The target was cobalamin biosynthesis protein CbiX.

Target sequence: MKAVIYICHGSRLKAAKEEAVAFITSCMNRVEANIQEICFLELANPSIEEGFRTCVKRGATEIVAIPVFLLAAGHVKKDIPFELRKLNEEYPDIKIVYGNPFGVSEVLVKAVYNGSGIKDYKEEVTLLLVARGSSDPETLQDIKWISSLFQKEENIKEVEVCYLAAAEPKFDERLKEIVEQKERNIVVLPYLLFTGLLMKHVEKEVRQYESEEIKISPYLGKNVAFREMLIQKTEEILKGDQYVSTYSAS

Starting minibinder: MIKEFRLDNGYLIRVEIEKLPDGRYRVRVFRYRERFGEFEQEDARISKKGDFIFFNNDDYELRINLN

In silico complex, binder last:
Amino acid sequence: MKAVIYICHGSRLKAAKEEAVAFITSCMNRVEANIQEICFLELANPSIEEGFRTCVKRGATEIVAIPVFLLAAGHVKKDIPFELRKLNEEYPDIKIVYGNPFGVSEVLVKAVYNGSGIKDYKEEVTLLLVARGSSDPETLQDIKWISSLFQKEENIKEVEVCYLAAAEPKFDERLKEIVEQKERNIVVLPYLLFTGLLMKHVEKEVRQYESEEIKISPYLGKNVAFREMLIQKTEEILKGDQYVSTYSAS
Amino acid sequence: MIKEFRLDNGYLIRVEIEKLPDGRYRVRVFRYRERFGEFEQEDARISKKGDFIFFNNDDYELRINLN
Repeated sequence: MKAVIYICHGSRLKAAKEEAVAFITSCMNRVEANIQEICFLELANPSIEEGFRTCVKRGATEIVAIPVFLLAAGHVKKDIPFELRKLNEEYPDIKIVYGNPFGVSEVLVKAVYNGSGIKDYKEEVTLLLVARGSSDPETLQDIKWISSLFQKEENIKEVEVCYLAAAEPKFDERLKEIVEQKERNIVVLPYLLFTGLLMKHVEKEVRQYESEEIKISPYLGKNVAFREMLIQKTEEILKGDQYVSTYSAS
Repeated sequence: MIKEFRLDNGYLIRVEIEKLPDGRYRVRVFRYRERFGEFEQEDARISKKGDFIFFNNDDYELRINLN
């Protein structure tokens, strides 16, 4: 019997946790699996271990672990695999399938674009793609790929990437420059999954300038077209239509 | 300058601040990763206002007085 565990980062901020749970619950209601659990890497309950063991107690013989993360960085590459290896050692008879994060794809970017409202603007927009930022060069390359895919979409004059952390150019500085140069038709797209301190910062920075030329697109967890992607991703993994990591005892 | 903090969320944070020859500051923030038994560098938004450095990510905010 297959079970699914959805693995989120976790948060002490109640609103962020509730948003993640609501997002995943809408997926769970549409996924054909008898056993589905939400769990957290840090800062919230249940833990990955607790969620996994609940699935085992309910009769799972195979557990599909879905990381609810946009890109592969430290948590997806190191933290979650560490926990899954421990669980594989403890439960050698349970097959573990570890899915990929959302990653980069034309389908994903199209879903984000469709929910952004960009195609409804009278004039072409400059898309300011605001990435979290990372010291991991693979993550930075992924953002560049996402930017190039957005550039292919209609009604976009130019895509500019900026970062909240670790990489240049910084969002705060680029936004200030946009205002000072009186640049027009700017759509700020926060490439963030859920609300949090960083998302609140983006909203505050844009709001402080009160510019009619700058609009904020929904972040991904609030993007209606994007919400369907978790369902599709989960169903594809359950059917075996994706390349994924597996753990099993020999 | 090196400072360590235990945050309300349980995280153990180490902050390294270095004043560069051109007057800028290099700020590196590390979190003790109990899972791995070591400090790892954190990626976060860093800004300076007056005598304060601010470090933000989704999990916490630090305000560090340079004086």

All structures and binding effects were computed rather than measured.

## Round 1

The modeled complex suggested that binder mutation R63->P greatly loosened binding versus the starting design, the first incumbent. R63, on strand 6, had no lasting target contact, yet the variant could not be placed reliably. Proline may have disrupted the strand's backbone hydrogen bonding.

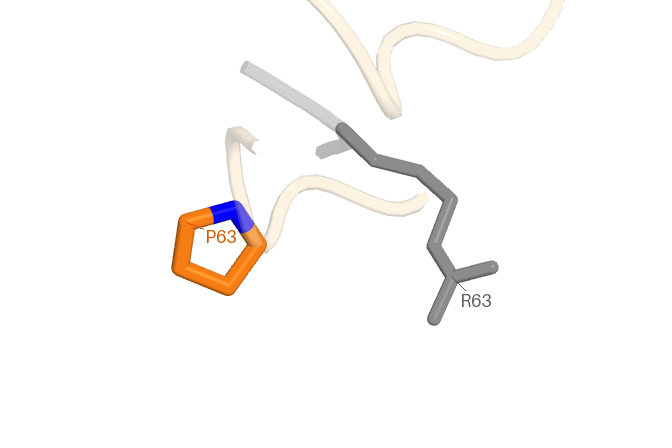
R63->P on the earlier pose, old side chain gray and new orange, with target residues (otherwise blue) too distant to draw. The close-ups each come from a single predicted structure, whose polar contacts are dashed; some don't hold up in repeat predictions, and the text doesn't count them.

## Round 2

Predicted affinity (N57->F): a large decline from the incumbent. This loop asparagine had grazed target R132, L197 and L198. With phenylalanine, no dependable binding mode emerged, perhaps because the ring lacked room.

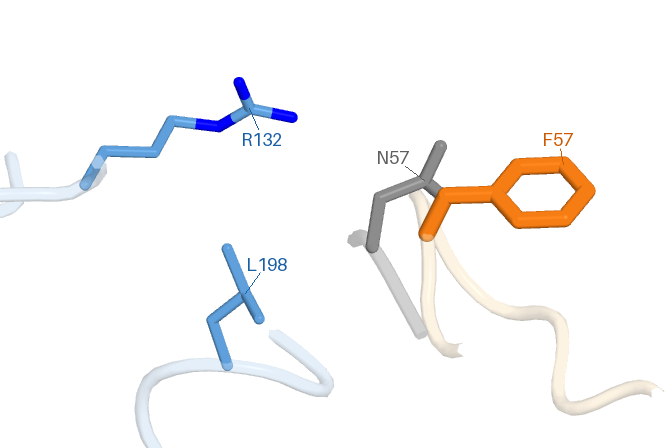
N57->F on the earlier pose, with target R132 and L198.

## Round 3

D43->Y was predicted to be highly detrimental to binding. On strand 4, D43 had rested against target S134, S135 and A166 and hydrogen-bonded to S135. The variant's placement was uncertain; tyrosine was plausibly too bulky for this polar loop.

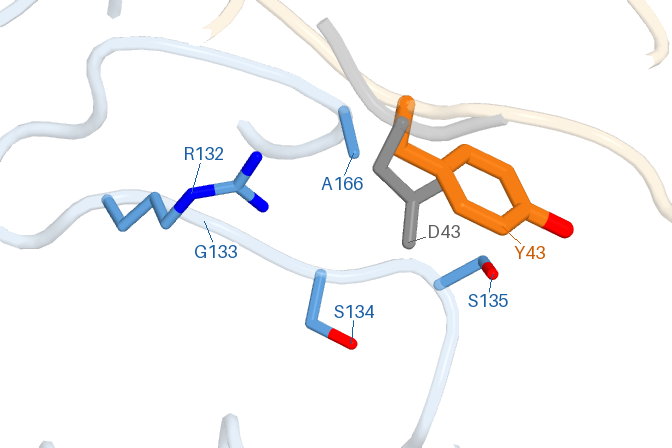
D43->Y on the earlier pose, with target S134, S135 and A166.

## Round 4

Modeling suggested that Y11->M, R35->V and R45->W together greatly loosened binding. Binder Y11 (strand 2) had hydrogen-bonded to target E42, loop R35 had salt-bridged target E42, D79 and E83, and R45 (strand 4) had paired with target D172. No reliable complex remained. Losing charge pairing was a possible cause, but no mutation was isolated.

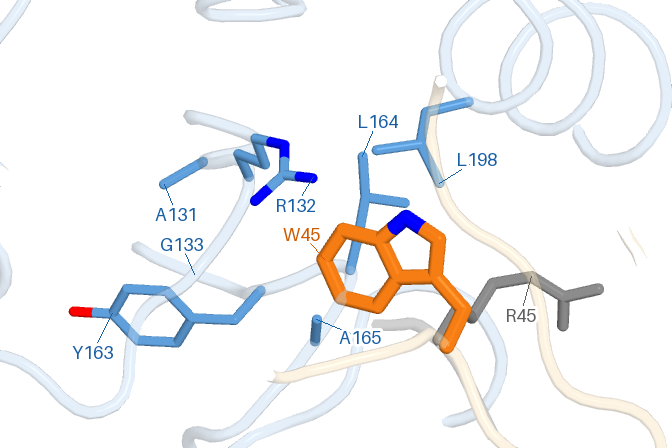
R45->W on the earlier pose, with target R132, L164 and L198.

## Round 5

Predicted affinity (K3->R, I46->E, I53->K): an improvement, and all three entered the incumbent. Positions 3 (strand 1) and 46 (strand 4) had no persistent target contact before or after, while K53 (strand 5) newly brushed target H201 and E205. Binder D43 traded contacts with target S134 and the S135 backbone for A165, the A166 backbone and a K170 salt bridge. That rearrangement may have helped, though no single mutation could be credited.

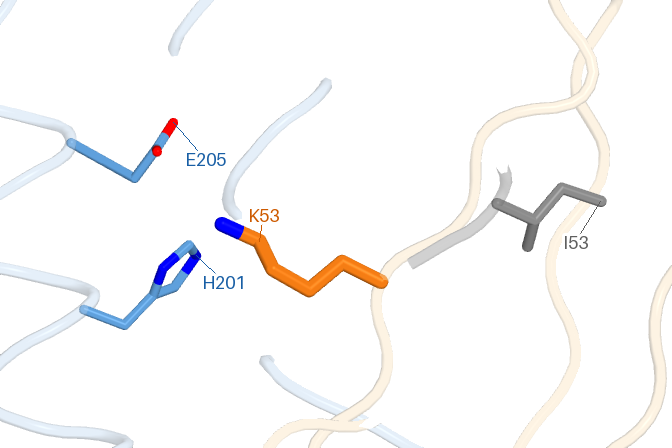
I53->K on the new pose, with target H201 and E205.

## Round 6

E38->R was computed to be strongly detrimental to binding. This previously unengaged strand 4 position gained a salt bridge to target D79. However, binder R35 stopped packing against D79, and binder Y11 lost its hydrogen bond to target E42. The added arginine may have competed for an already occupied acidic patch.

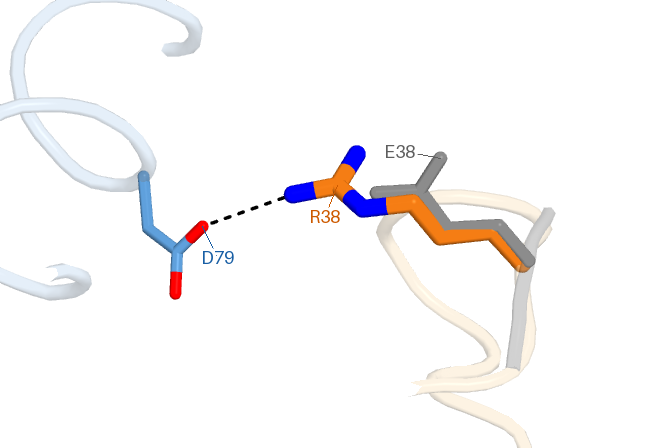
E38->R on the new pose, with target D79.

## Round 7

The modeled complex suggested that Y11->E tightened binding, and it was kept. Tyrosine had hydrogen-bonded to target E42 and leaned on L43; glutamate instead set a like charge beside E42, which did not explain the gain. Indirect changes may have: binder R33 regained a salt bridge to target E42, binder R45 hydrogen-bonded to the target's L164 backbone, and binder F55 settled against target L197.

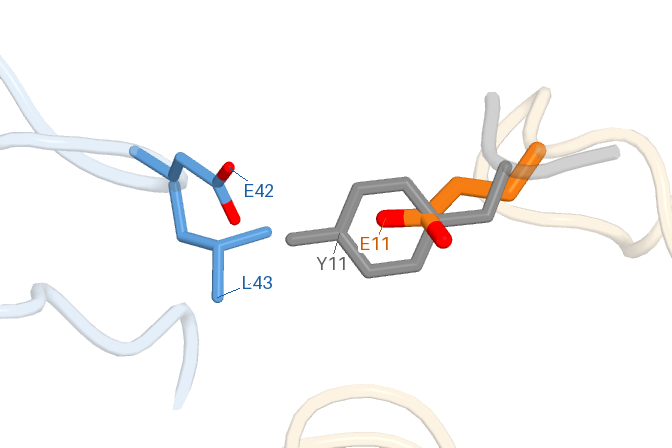
Y11->E with target E42 and L43.

## Round 8

Predicted affinity (R33->N): a decline from the incumbent. From strand 3, arginine had salt-bridged target E42 and D79, whereas asparagine only hydrogen-bonded to D79. These acids apparently favored a long, positive side chain.

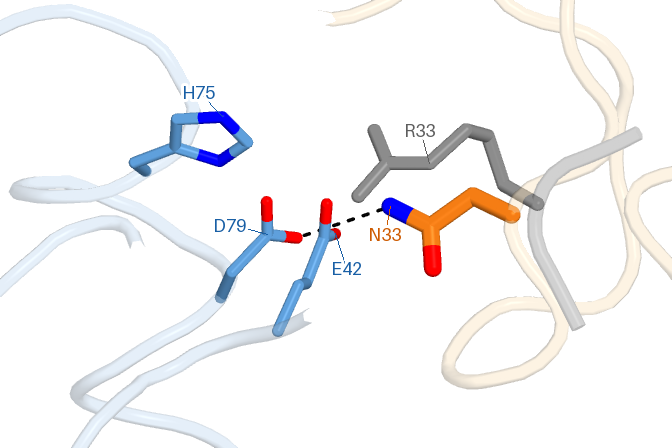
R33->N with target E42, H75 and D79.

## Round 9

N56->I was predicted to benefit binding and joined the incumbent. Neither residue at this strand 5 position steadily touched the target. Elsewhere, binder E42 gained a salt bridge to target R132, and binder K53 and D59 gained hydrogen bonds to target H201 and R12, respectively. Isoleucine favors strands and may have steadied the sheet.

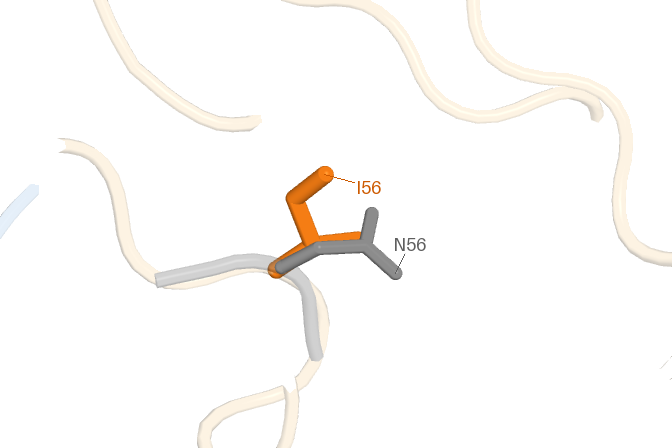
N56->I, with no target residue near enough to draw.

## Round 10

Modeling indicated that E40->R loosened binding sharply. The strand 4 glutamate had formed a salt bridge with target K78. Arginine put a positive charge beside that lysine, probably turning attraction into repulsion.

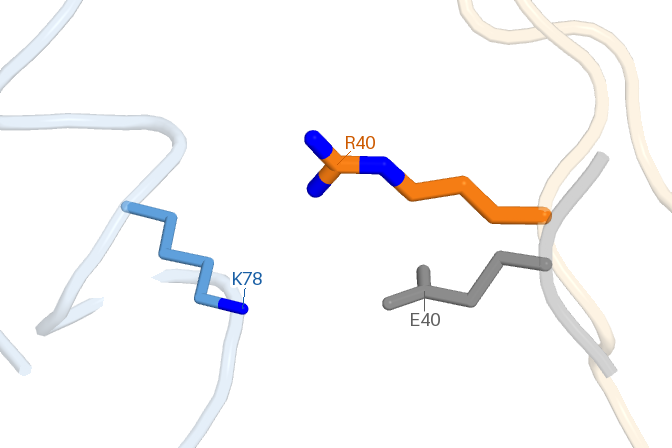
E40->R with target K78.

## Round 11

Predicted affinity (D43->E): a decline. Glutamate preserved the contacts with target A165, A166 and K170, but neighboring binder residues E42, A44 and R45 lost polar links to target R132, K170 and L164, respectively. The extra methylene may have displaced strand 4.

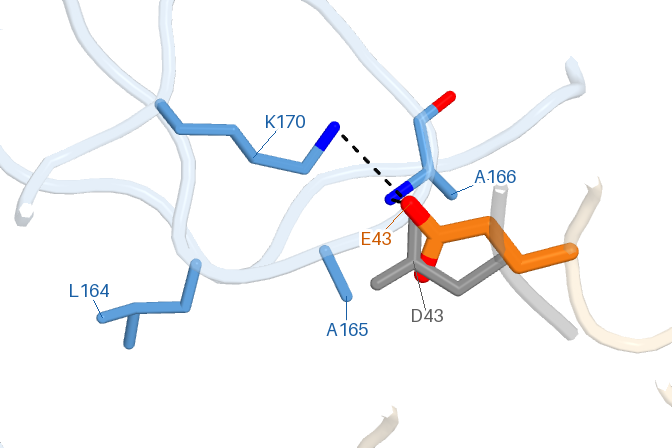
D43->E with target L164, A165, A166 and K170.

## Round 12

D8->W, R31->H and D59->E together were predicted to harm binding severely. Binder D8, in a loop, had skimmed target R12; R31 (strand 3) had salt-bridged target E42; and D59 (strand 6) had engaged target S11, R12 and L43. The variant had no trustworthy placement. Disrupted polar contacts were a plausible cause, but the mutations' effects could not be separated.

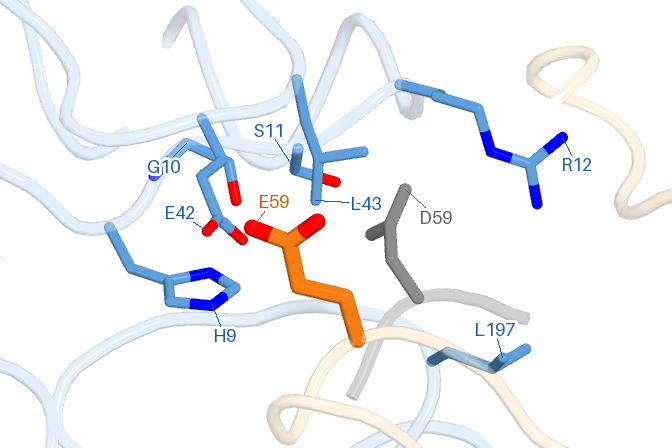
D59->E on the earlier pose, with target S11, R12 and L43.

## Round 13

The modeled complex suggested that D58->L loosened binding. The loop aspartate had salt-bridged target R132 and touched L198. Leucine lay against target H9 and R132, while binder E42 also lost its bridge to R132. Nonpolar contact seemed a poor substitute for charge pairing here.

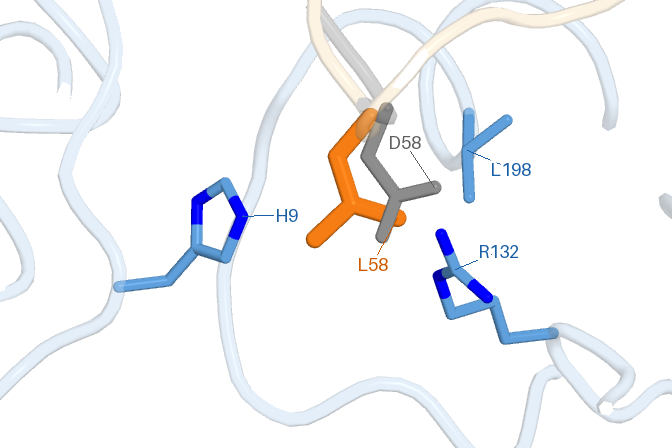
D58->L with target H9, R132 and L198.

## Round 14

Predicted affinity (D59->Y): a decline from the incumbent. Tyrosine still packed against target R12 and L43 but lacked aspartate's hydrogen bonds to S11 and R12 and its R12 salt bridge. This target loop appeared to reward polar pairing over bulk.

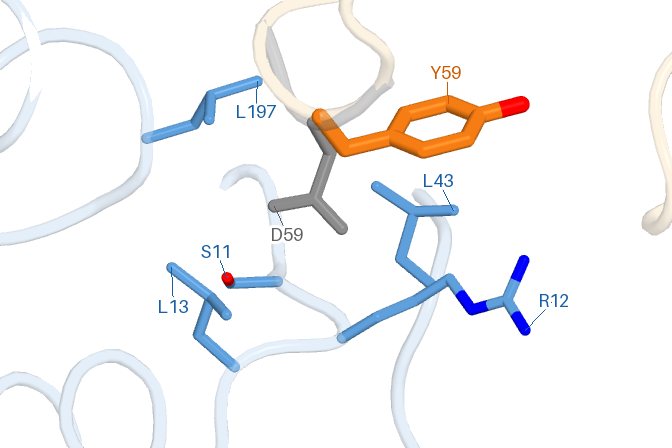
D59->Y with target S11, R12 and L43.

## Round 15

K19->D was computed to be roughly neutral for binding, so the incumbent stayed. Neither side chain at this strand 2 position held a target contact, probably explaining why charge reversal mattered little.

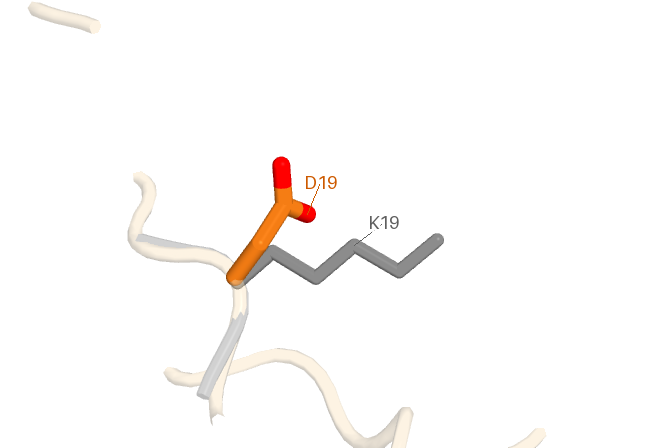
K19->D, with no target residue within drawing range.

## Round 16

Modeling suggested that E16->Y, K53->F and N57->D together left binding about unchanged, and they were not kept. Position 16 (strand 2) remained unengaged. Binder F53 replaced a hydrogen bond to target H201 with packing against H201 and D172. Binder N57 had hydrogen-bonded to target H9, E42 and H75; aspartate kept only the H9 bond and brought like charge near target E42, which lost its bridges to binder R31 and R33. Gains and losses may have canceled.

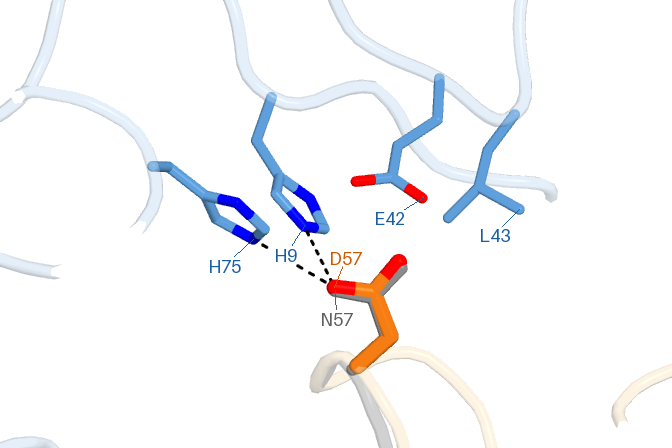
N57->D with target H9, E42, L43 and H75.

## Round 17

Predicted affinity (R31->K, F55->Y, D59->E): a large decline. Binder K31 scarcely reached target E42, losing the salt bridge. Binder Y55 (strand 5) still lay against target L197, L198 and H201 and added a hydrogen bond to H201. Binder E59 kept touching target R12 but lost that salt bridge and the S11 hydrogen bond. Conserving charge seemingly did not conserve fit, although no mutation could be blamed alone.

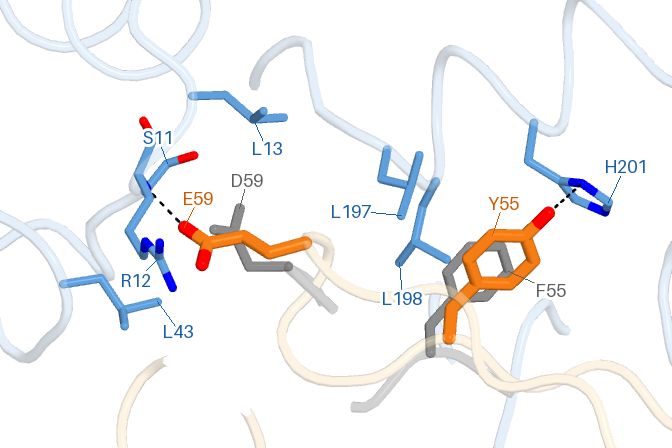
D59->E and F55->Y with target S11, R12, L197, L198 and H201.

## Resulting design

The best design carried K3->R, Y11->E, I46->E, I53->K and N56->I. Its interface was confidently modeled, and its predicted binding was far better than at the start.

Final sequence: MIREFRLDNGELIRVEIEKLPDGRYRVRVFRYRERFGEFEQEDARESKKGDFKFFINDDYELRINLN

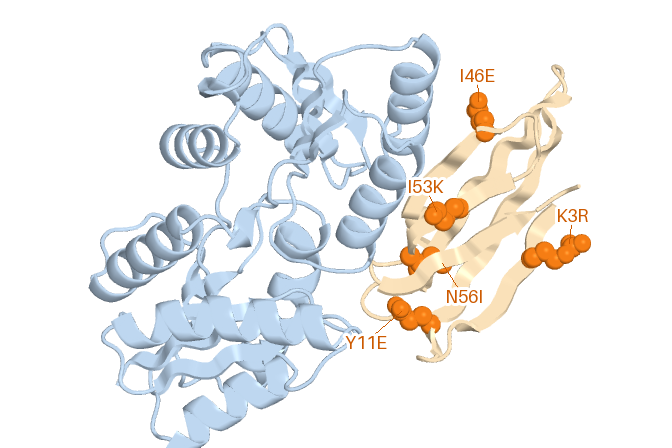
The final complex, target pale blue and binder pale orange, with side chains changed from the start as orange spheres.

The predictions favored a binder that matched CbiX's charges patch by patch. Arginines at binder positions 31, 33 and 35 served the acidic patch of target E42, D79 and E83. Binder acids at 40, 42, 43, 58 and 59 met target K78, R132, K170, R132 and R12, respectively, with short aspartate preferred at 43 and possibly 59. Binder R45 paired with target D172, and the small, neutral N57 hydrogen-bonded to target H9, E42 and H75. Aromatic packing came from binder F36, against target F82, and binder F55, against target L197, L198 and H201.

The predicted gains came from positions with little direct contact in the final complex, including glutamate at 11 and isoleucine at 56, perhaps by helping other residues engage. The predictions disfavored proline at 63, bulky rings at 43, 57 and 59, removing or reversing paired charges, and an extra arginine at 38 beside an acid that already had partners.